A binder to this site on an Aspergillaceae acylphosphatase has to cover a nonpolar patch of proline, isoleucine, phenylalanine and methionine while accommodating the charges beside it. Most of these are positive, but an aspartate sits among them, so neighbouring parts of the surface make opposite demands.

Target sequence: MADLVQILFSVSGSVQGPTLIIYRDFTQKAAVRQKLKGWCRNTTCGRVEGEVQGDQAAMKKFLQEIDKGPRMSHVVKVEKKNMEPHEREDSFEVLRTGESMFHSGS

Starting nanobody (VHH): QVQLVESGGGLVQPGGSLRLSCAASGFTFSDYDFIWVRQAPGKGPEWIAYINDYGDTSRDDSTKGRFTISRDNAKNTLYLQMTSLKPEDTALYYCARLDPETYDIDYRGPGTQVTVSS

In silico complex, binder last:
Amino acid sequence: MADLVQILFSVSGSVQGPTLIIYRDFTQKAAVRQKLKGWCRNTTCGRVEGEVQGDQAAMKKFLQEIDKGPRMSHVVKVEKKNMEPHEREDSFEVLRTGESMFHSGS
Amino acid sequence: QVQLVESGGGLVQPGGSLRLSCAASGFTFSDYDFIWVRQAPGKGPEWIAYINDYGDTSRDDSTKGRFTISRDNAKNTLYLQMTSLKPEDTALYYCARLDPETYDIDYRGPGTQVTVSS
């Protein structure tokens, strides 16, 4: 519990072809590799956003991976907001596209 | 070892249709995500369609919904259905496998030529 952290994140960058969904799926795989819990999704404004919870050291590695992204991606900004950790399922899910938690509008 | 082999290309008139196939071997097909890429002479590669390991897909807006990626895990085969073909679709089309950790291309096929001409 002492090292348990939870954050919301929002990732923006250049998108070409199917890159946004590829980046969403990359993000899910990175979280699973680090044994983190939560979810991610595409947003209607062209971001990948999500909520991630887990060990602080694993979280740091995850955030480094998504900031870099796949070689074809061009990440411009990773926004983060700390949250109070809460009990959740032992999974990291891809959710359907929704509105940004960080930005209003398209 | 790992092989991806495309087929189904050829010469077609504008407005025509083609179905490309990508036969995969040497790995567990169902564990991987795939893309179709096209490259015309003198141009850079263009990622045109993506399918993940559970069948969710994305495609490049430049194709205006004319191209559809699909997979058949029982046959270890990836497909690209192309309709309403135009001369600007003329290119070498190849399938590629994505590394599940990096999401970079780790293997691609030699490609199949699609030529759209009157």

Residues are numbered sequentially along each chain, without an antibody numbering scheme. All structures are predicted, and every outcome is computed from them rather than measured. Each variant is made from, and compared with, the best design so far, called the parent.

## Variant 1: positions 50, 103 and 104

Tyr50→Ser + Tyr103→Trp + Asp104→Glu alters two binder loops. In CDR2, Tyr50 lies against target Pro18, Ile21, Ile22 and Asp25, hydrogen bonding to the last. In CDR3, Tyr103 contacts target Ile22, Asp25, Phe26, Lys29 and Pro70, while Asp104 pairs with target Arg71.

The variant greatly underperforms in silico. It cannot be placed reliably on the target, and no single mutation can be blamed.

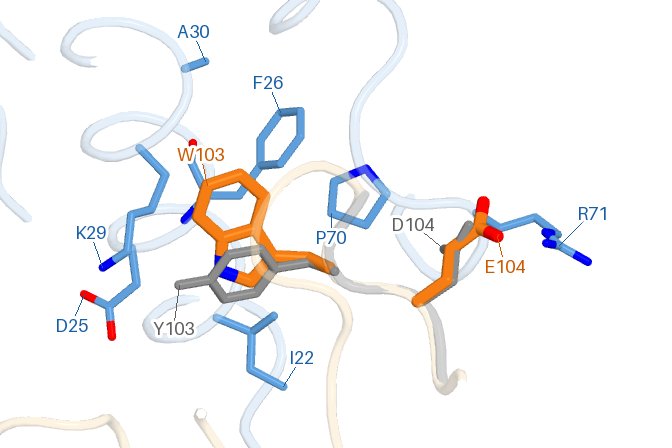
Tyr103→Trp and Asp104→Glu are overlaid on the parent's pose near target Ile22, Phe26 and Arg71, with old side chains gray, new ones orange and target residues blue. In every panel, a dashed line is a polar contact in that particular model; the discussion ignores those that don't recur across predictions.

## Variant 2: position 59

Arg59→Gly removes a CDR2 side chain that only grazes target Pro18. The mutation is predicted to stabilize the complex and is carried forward. Gly59 makes only marginal contact with target Gly17 and Pro18, so the benefit may come from backbone freedom or from less positive charge near a basic surface.

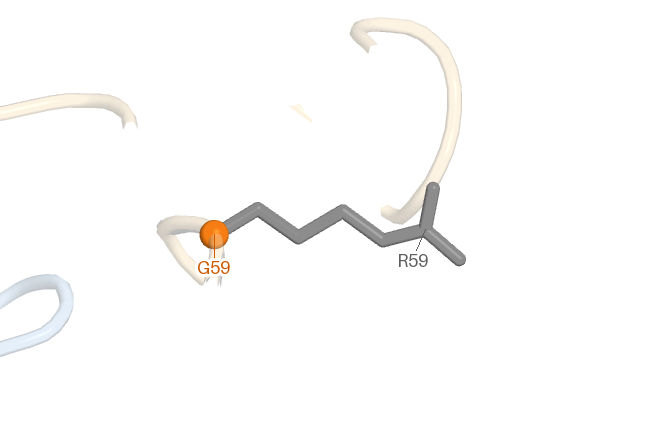
Arg59→Gly is shown with no target residue near enough to draw.

## Variant 3: positions 54, 101 and 102

Tyr54→Asp + Glu101→Asp + Thr102→Asp adds negative charge. Tyr54 in CDR2 brushes target Arg24, Asp25 and Val94; in CDR3, Glu101 rests on target Arg33 and Thr102 skims target Phe26 and Pro70.

The combination is predicted to be harmful. Asp101 gains a salt bridge and a backbone hydrogen bond to Arg33, but Asp54 loses touch with the target and Asp102 remains peripheral. The cost of partly desolvating extra carboxylates may outweigh the new bonds.

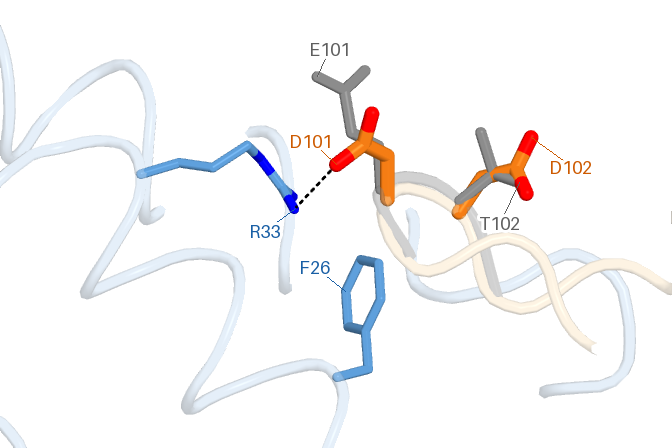
Glu101→Asp and Thr102→Asp appear with target Phe26 and Arg33.

## Variant 4: position 57

Thr57→Ile makes a CDR2 residue at the edge of target Ile21 more hydrophobic. The change is predicted to be harmless but brings no gain, and the parent stays. Ile57 still hardly reaches Ile21, so it probably buries little extra surface. Elsewhere, binder Glu101 comes near the like-charged target Glu65.

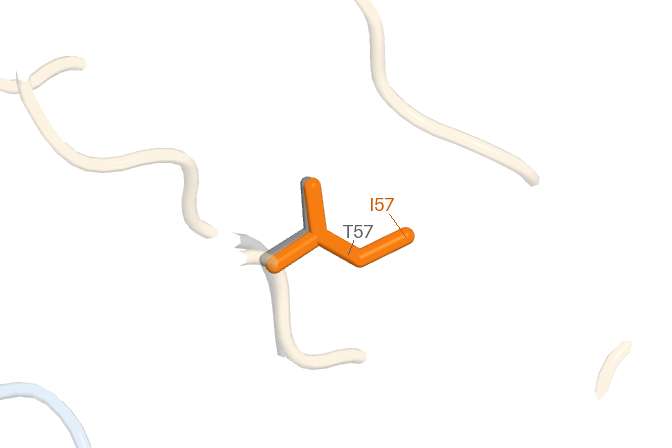
Thr57→Ile is shown without target residues, none being close enough to draw.

## Variant 5: position 104

Asp104→Gln neutralizes the CDR3 residue that lies against target Arg71, forming a salt bridge with its side chain and a hydrogen bond with its backbone. This is predicted to destabilize the complex severely. Gln104 keeps no steady target contact, although binder Glu101 gains a backbone hydrogen bond to target Arg33. A longer, neutral amide apparently cannot replace the short carboxylate.

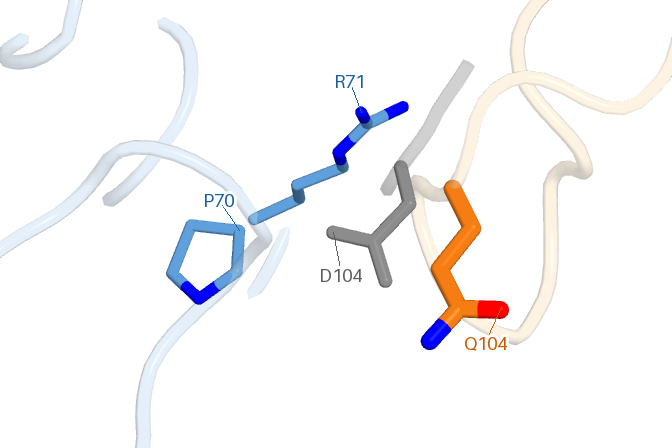
Asp104→Gln is drawn beside target Pro70 and Arg71.

## Variant 6: positions 58, 101 and 104

Ser58→His + Glu101→Phe + Asp104→Arg changes a CDR2 residue seated against target Pro18 and Ile21, together with the CDR3 partners of target Arg33 and Arg71. In silico, the variant underperforms by a wide margin.

His58 and Phe101 keep the same neighbours, while Arg104 sets a positive charge against Arg71. Binder Tyr50 loses Pro18, and framework Asp60 loses target Gly17. New bonds from binder Asp33 to target Lys29 and binder Pro100 to target Arg33 do not compensate. Repulsion at 104 and crowding at 58 are both plausible causes.

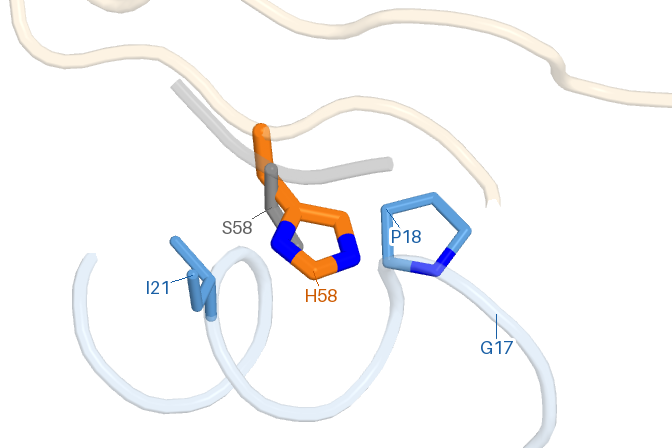
Ser58→His appears with target Gly17, Pro18 and Ile21.

## Variant 7: position 101

Glu101→Tyr puts an aromatic ring where the CDR3 glutamate leans on target Arg33. The predicted effect is neutral, and the mutation is not kept. Tyr101 preserves the contact and adds a backbone hydrogen bond, suggesting that this position does not need a negative charge.

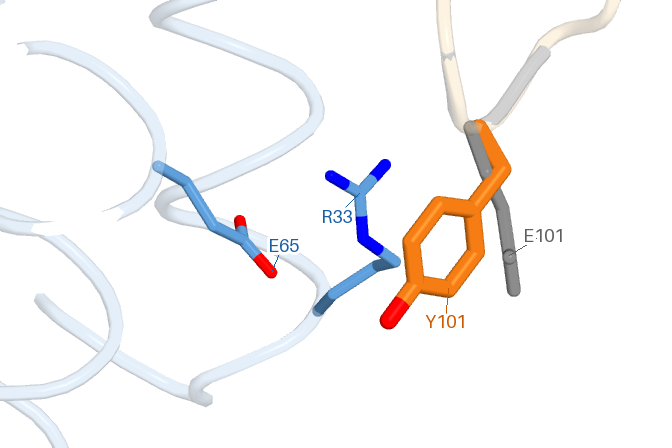
Glu101→Tyr is shown with target Arg33 and Glu65.

## Variant 8: position 50

Tyr50→Trp enlarges the CDR2 ring that spans target Pro18, Ile21, Ile22 and Asp25. A large destabilization of the complex is predicted.

Trp50 touches only Ile22 and Asp25, without the hydrogen bond, and binder Asp60 leaves target Gly17. Polar contacts form elsewhere, including a hydrogen bond from binder Tyr103 to Asp25 in place of their packing. The bulkier indole probably shifts the surrounding interface.

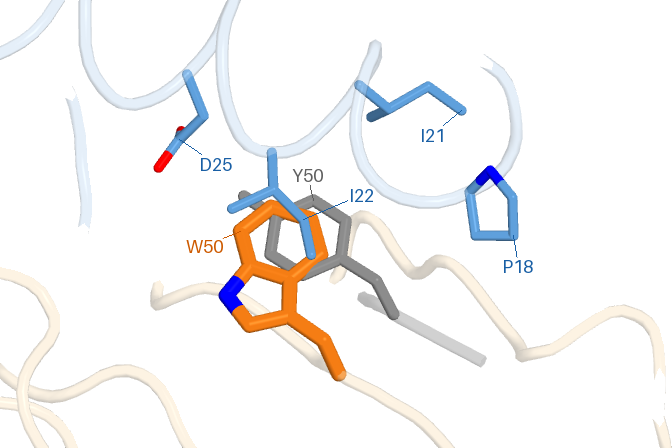
Tyr50→Trp is drawn against target Pro18, Ile21, Ile22 and Asp25.

## Variant 9: position 50

Tyr50→Leu offers the same nonpolar patch an aliphatic side chain, without the hydroxyl that bonds to target Asp25. It is predicted to be very harmful. No dependable pose emerges, but leucine presumably lacks both the reach and the polar tip needed here.

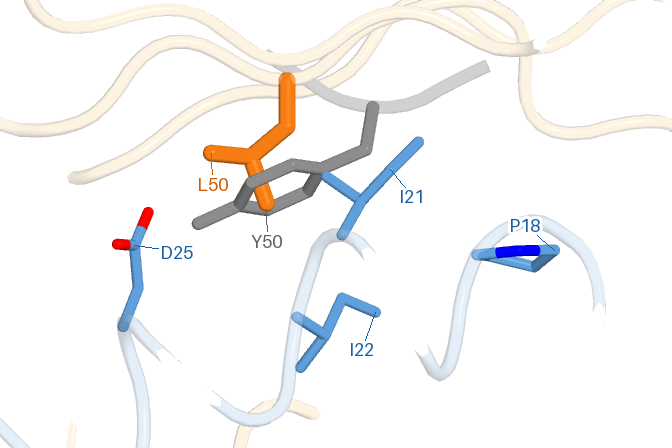
Tyr50→Leu appears with target Pro18, Ile21, Ile22 and Asp25.

## Variant 10: positions 50, 54 and 103

Tyr50→Trp + Tyr54→Lys + Tyr103→Phe replaces three binder tyrosines. Tyr50 bonds to target Asp25, Tyr54 is peripheral, and Tyr103 lies along the target helix, here with a hydrogen bond to its Lys29. The parent far outperforms this variant in silico. The new pose is too uncertain to interpret, and since Tyr50→Trp alone could account for the loss, the other mutations cannot be judged.

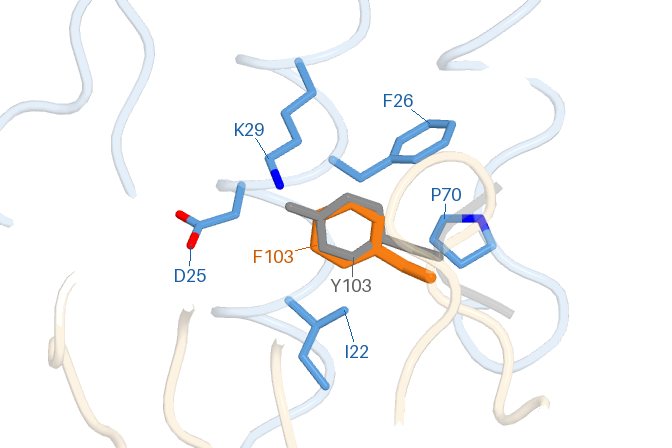
Tyr103→Phe is shown among target Ile22, Asp25, Phe26, Lys29 and Pro70.

## Variant 11: position 58

Ser58→Val introduces a branched side chain where CDR2 meets target Pro18 and Ile21. The mutation is predicted to destabilize the complex strongly. Val58 retains only Ile21, binder Tyr50 loses Pro18, and binder Asp60 loses target Gly17. The last two losses also accompany His58, which suggests that bulk here pushes the target loop away.

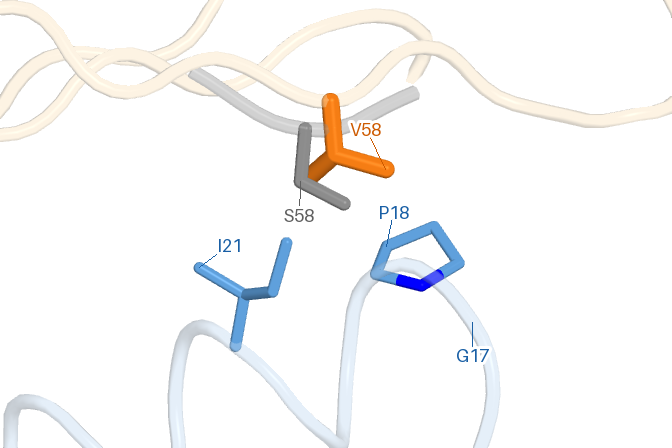
Ser58→Val is drawn beside target Gly17, Pro18 and Ile21.

## Variant 12: position 50

Tyr50→Lys swaps the ring that hydrogen bonds to target Asp25 for a flexible cation. This variant underperforms heavily in silico and has no reliable placement. Any attraction to Asp25 seems insufficient to replace aromatic packing.

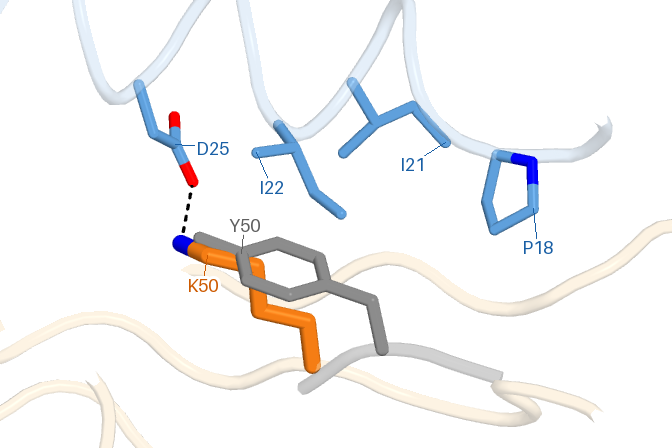
Tyr50→Lys appears with target Pro18, Ile21, Ile22 and Asp25.

## Variant 13: position 33

Asp33→Ser removes a CDR1 carboxylate lying close to target Asp25. Predicted to be helpful, it joins Gly59 in the parent. Ser33 has no persistent target contact, so relief of charge repulsion is the likely reason.

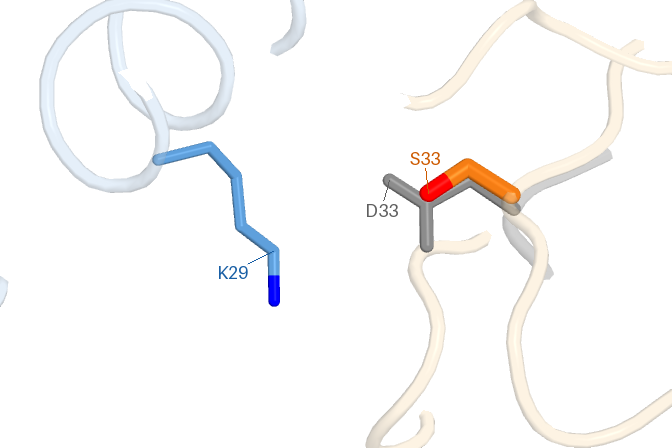
Asp33→Ser is shown near target Lys29.

## Variant 14: positions 50, 59 and 101

Tyr50→Phe + Gly59→Met + Glu101→Met deletes the hydroxyl bonded to target Asp25, adds a side chain near target Gly17 and Pro18, and changes the partner of target Arg33. Together they are predicted to be highly harmful.

Phe50 loses the hydrogen bond and the Pro18 contact, Met59 only brushes Pro18, and Met101 keeps Arg33 while adding a backbone hydrogen bond. The missing hydroxyl is a reasonable suspect, though losing Gly59 may also matter.

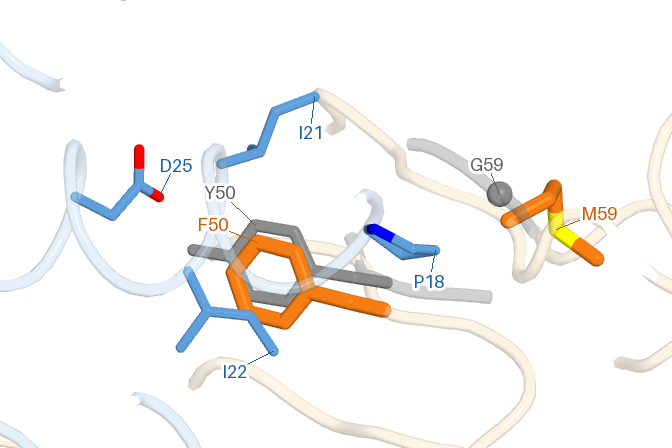
Tyr50→Phe and Gly59→Met are drawn with target Pro18, Ile21, Ile22 and Asp25.

## Variant 15: positions 58, 100 and 103

Ser58→Ala + Pro100→Asp + Tyr103→Phe removes two hydroxyls and adds an acid. Ser58 sits against target Pro18 and Ile21, Pro100 in CDR3 lightly touches target Lys29 and Arg33, and Tyr103 covers the patch around target Phe26. The variant outperforms the parent in silico and replaces it.

Ala58 and Phe103 preserve their predecessors' packing, while Asp100 just reaches Arg33. The contacts do not explain the gain. Easier burial without the hydroxyls, or attraction to the basic surface, may contribute, but no mutation is isolated.

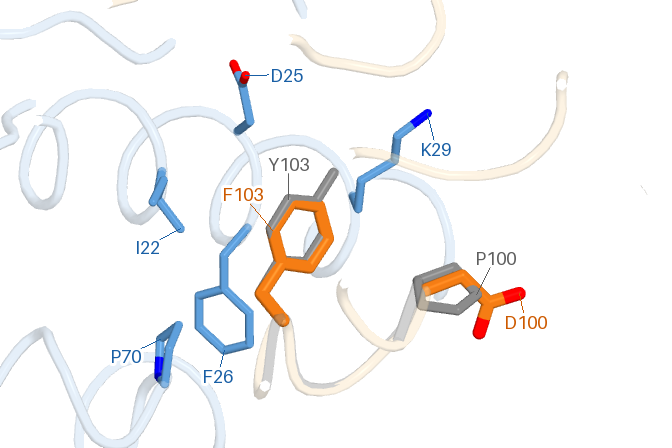
Tyr103→Phe and Pro100→Asp appear with target Ile22, Asp25, Phe26, Lys29 and Pro70.

## Variant 16: positions 54, 58 and 59

Tyr54→Gly + Ala58→Ser + Gly59→Arg removes the ring that skirts target Arg24, Asp25 and Val94, and restores two starting CDR2 residues near target Pro18. The set is predicted to destabilize the complex and is not retained. Ser58 packs as alanine does, while Gly54 and Arg59 make no lasting contact. The loss is consistent with undoing Arg59→Gly, although the other mutations may share responsibility.

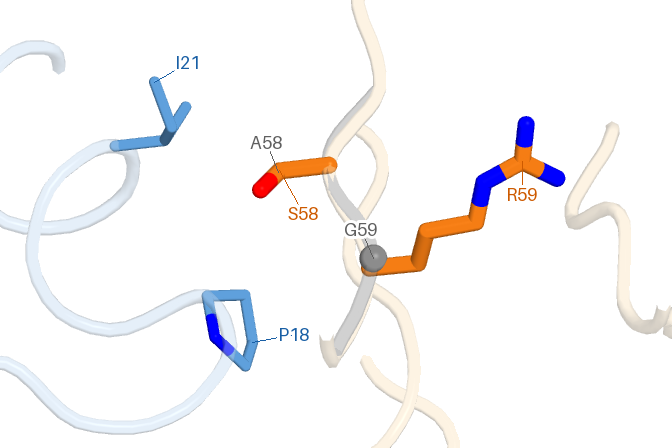
Ala58→Ser and Gly59→Arg are shown with target Pro18 and Ile21.

## The resulting design and what the site favors

The best design is variant 15, which carries Asp33→Ser + Ser58→Ala + Arg59→Gly + Pro100→Asp + Tyr103→Phe. It far outperforms the starting nanobody in silico, and its interface is predicted with confidence.

Final sequence: QVQLVESGGGLVQPGGSLRLSCAASGFTFSDYSFIWVRQAPGKGPEWIAYINDYGDTAGDDSTKGRFTISRDNAKNTLYLQMTSLKPEDTALYYCARLDDETFDIDYRGPGTQVTVSS

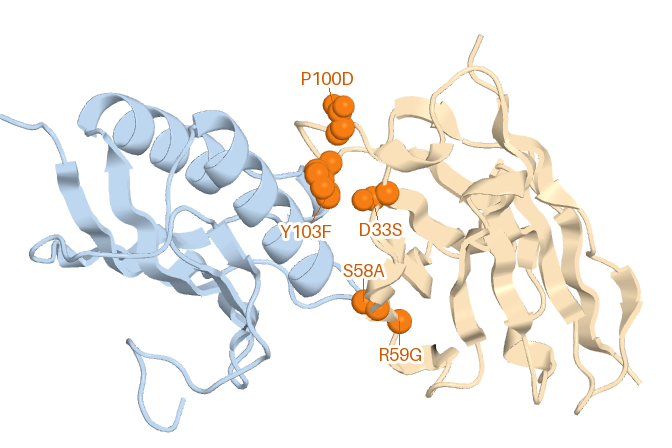
The whole final complex is shown with the target pale blue, the binder pale orange and side chains that differ from the start as orange spheres.

The predictions favor a binder anchored by tyrosine at 50, whose ring covers target Pro18, Ile21 and Ile22 while its hydroxyl reaches Asp25, and by aspartate at 104 against target Arg71. Phenylalanine or tyrosine at 103 covers the patch around target Phe26. The supporting contacts are untested by mutation: binder Trp47 lies on target Pro18, Ile22 and Met72, and binder Asn52, Asp53, Asp56 and Asp60 bond to target Asp25, Lys29, Arg24 and Gly17, respectively.

Around these anchors the predictions prefer small residues, namely alanine or serine at 58, glycine at 59 and neutral serine at 33, while 101 accepts glutamate or tyrosine. They argue against replacing Tyr50, neutralizing or reversing the charge at 104, adding bulk at 58, and leaving a carboxylate beside target Asp25.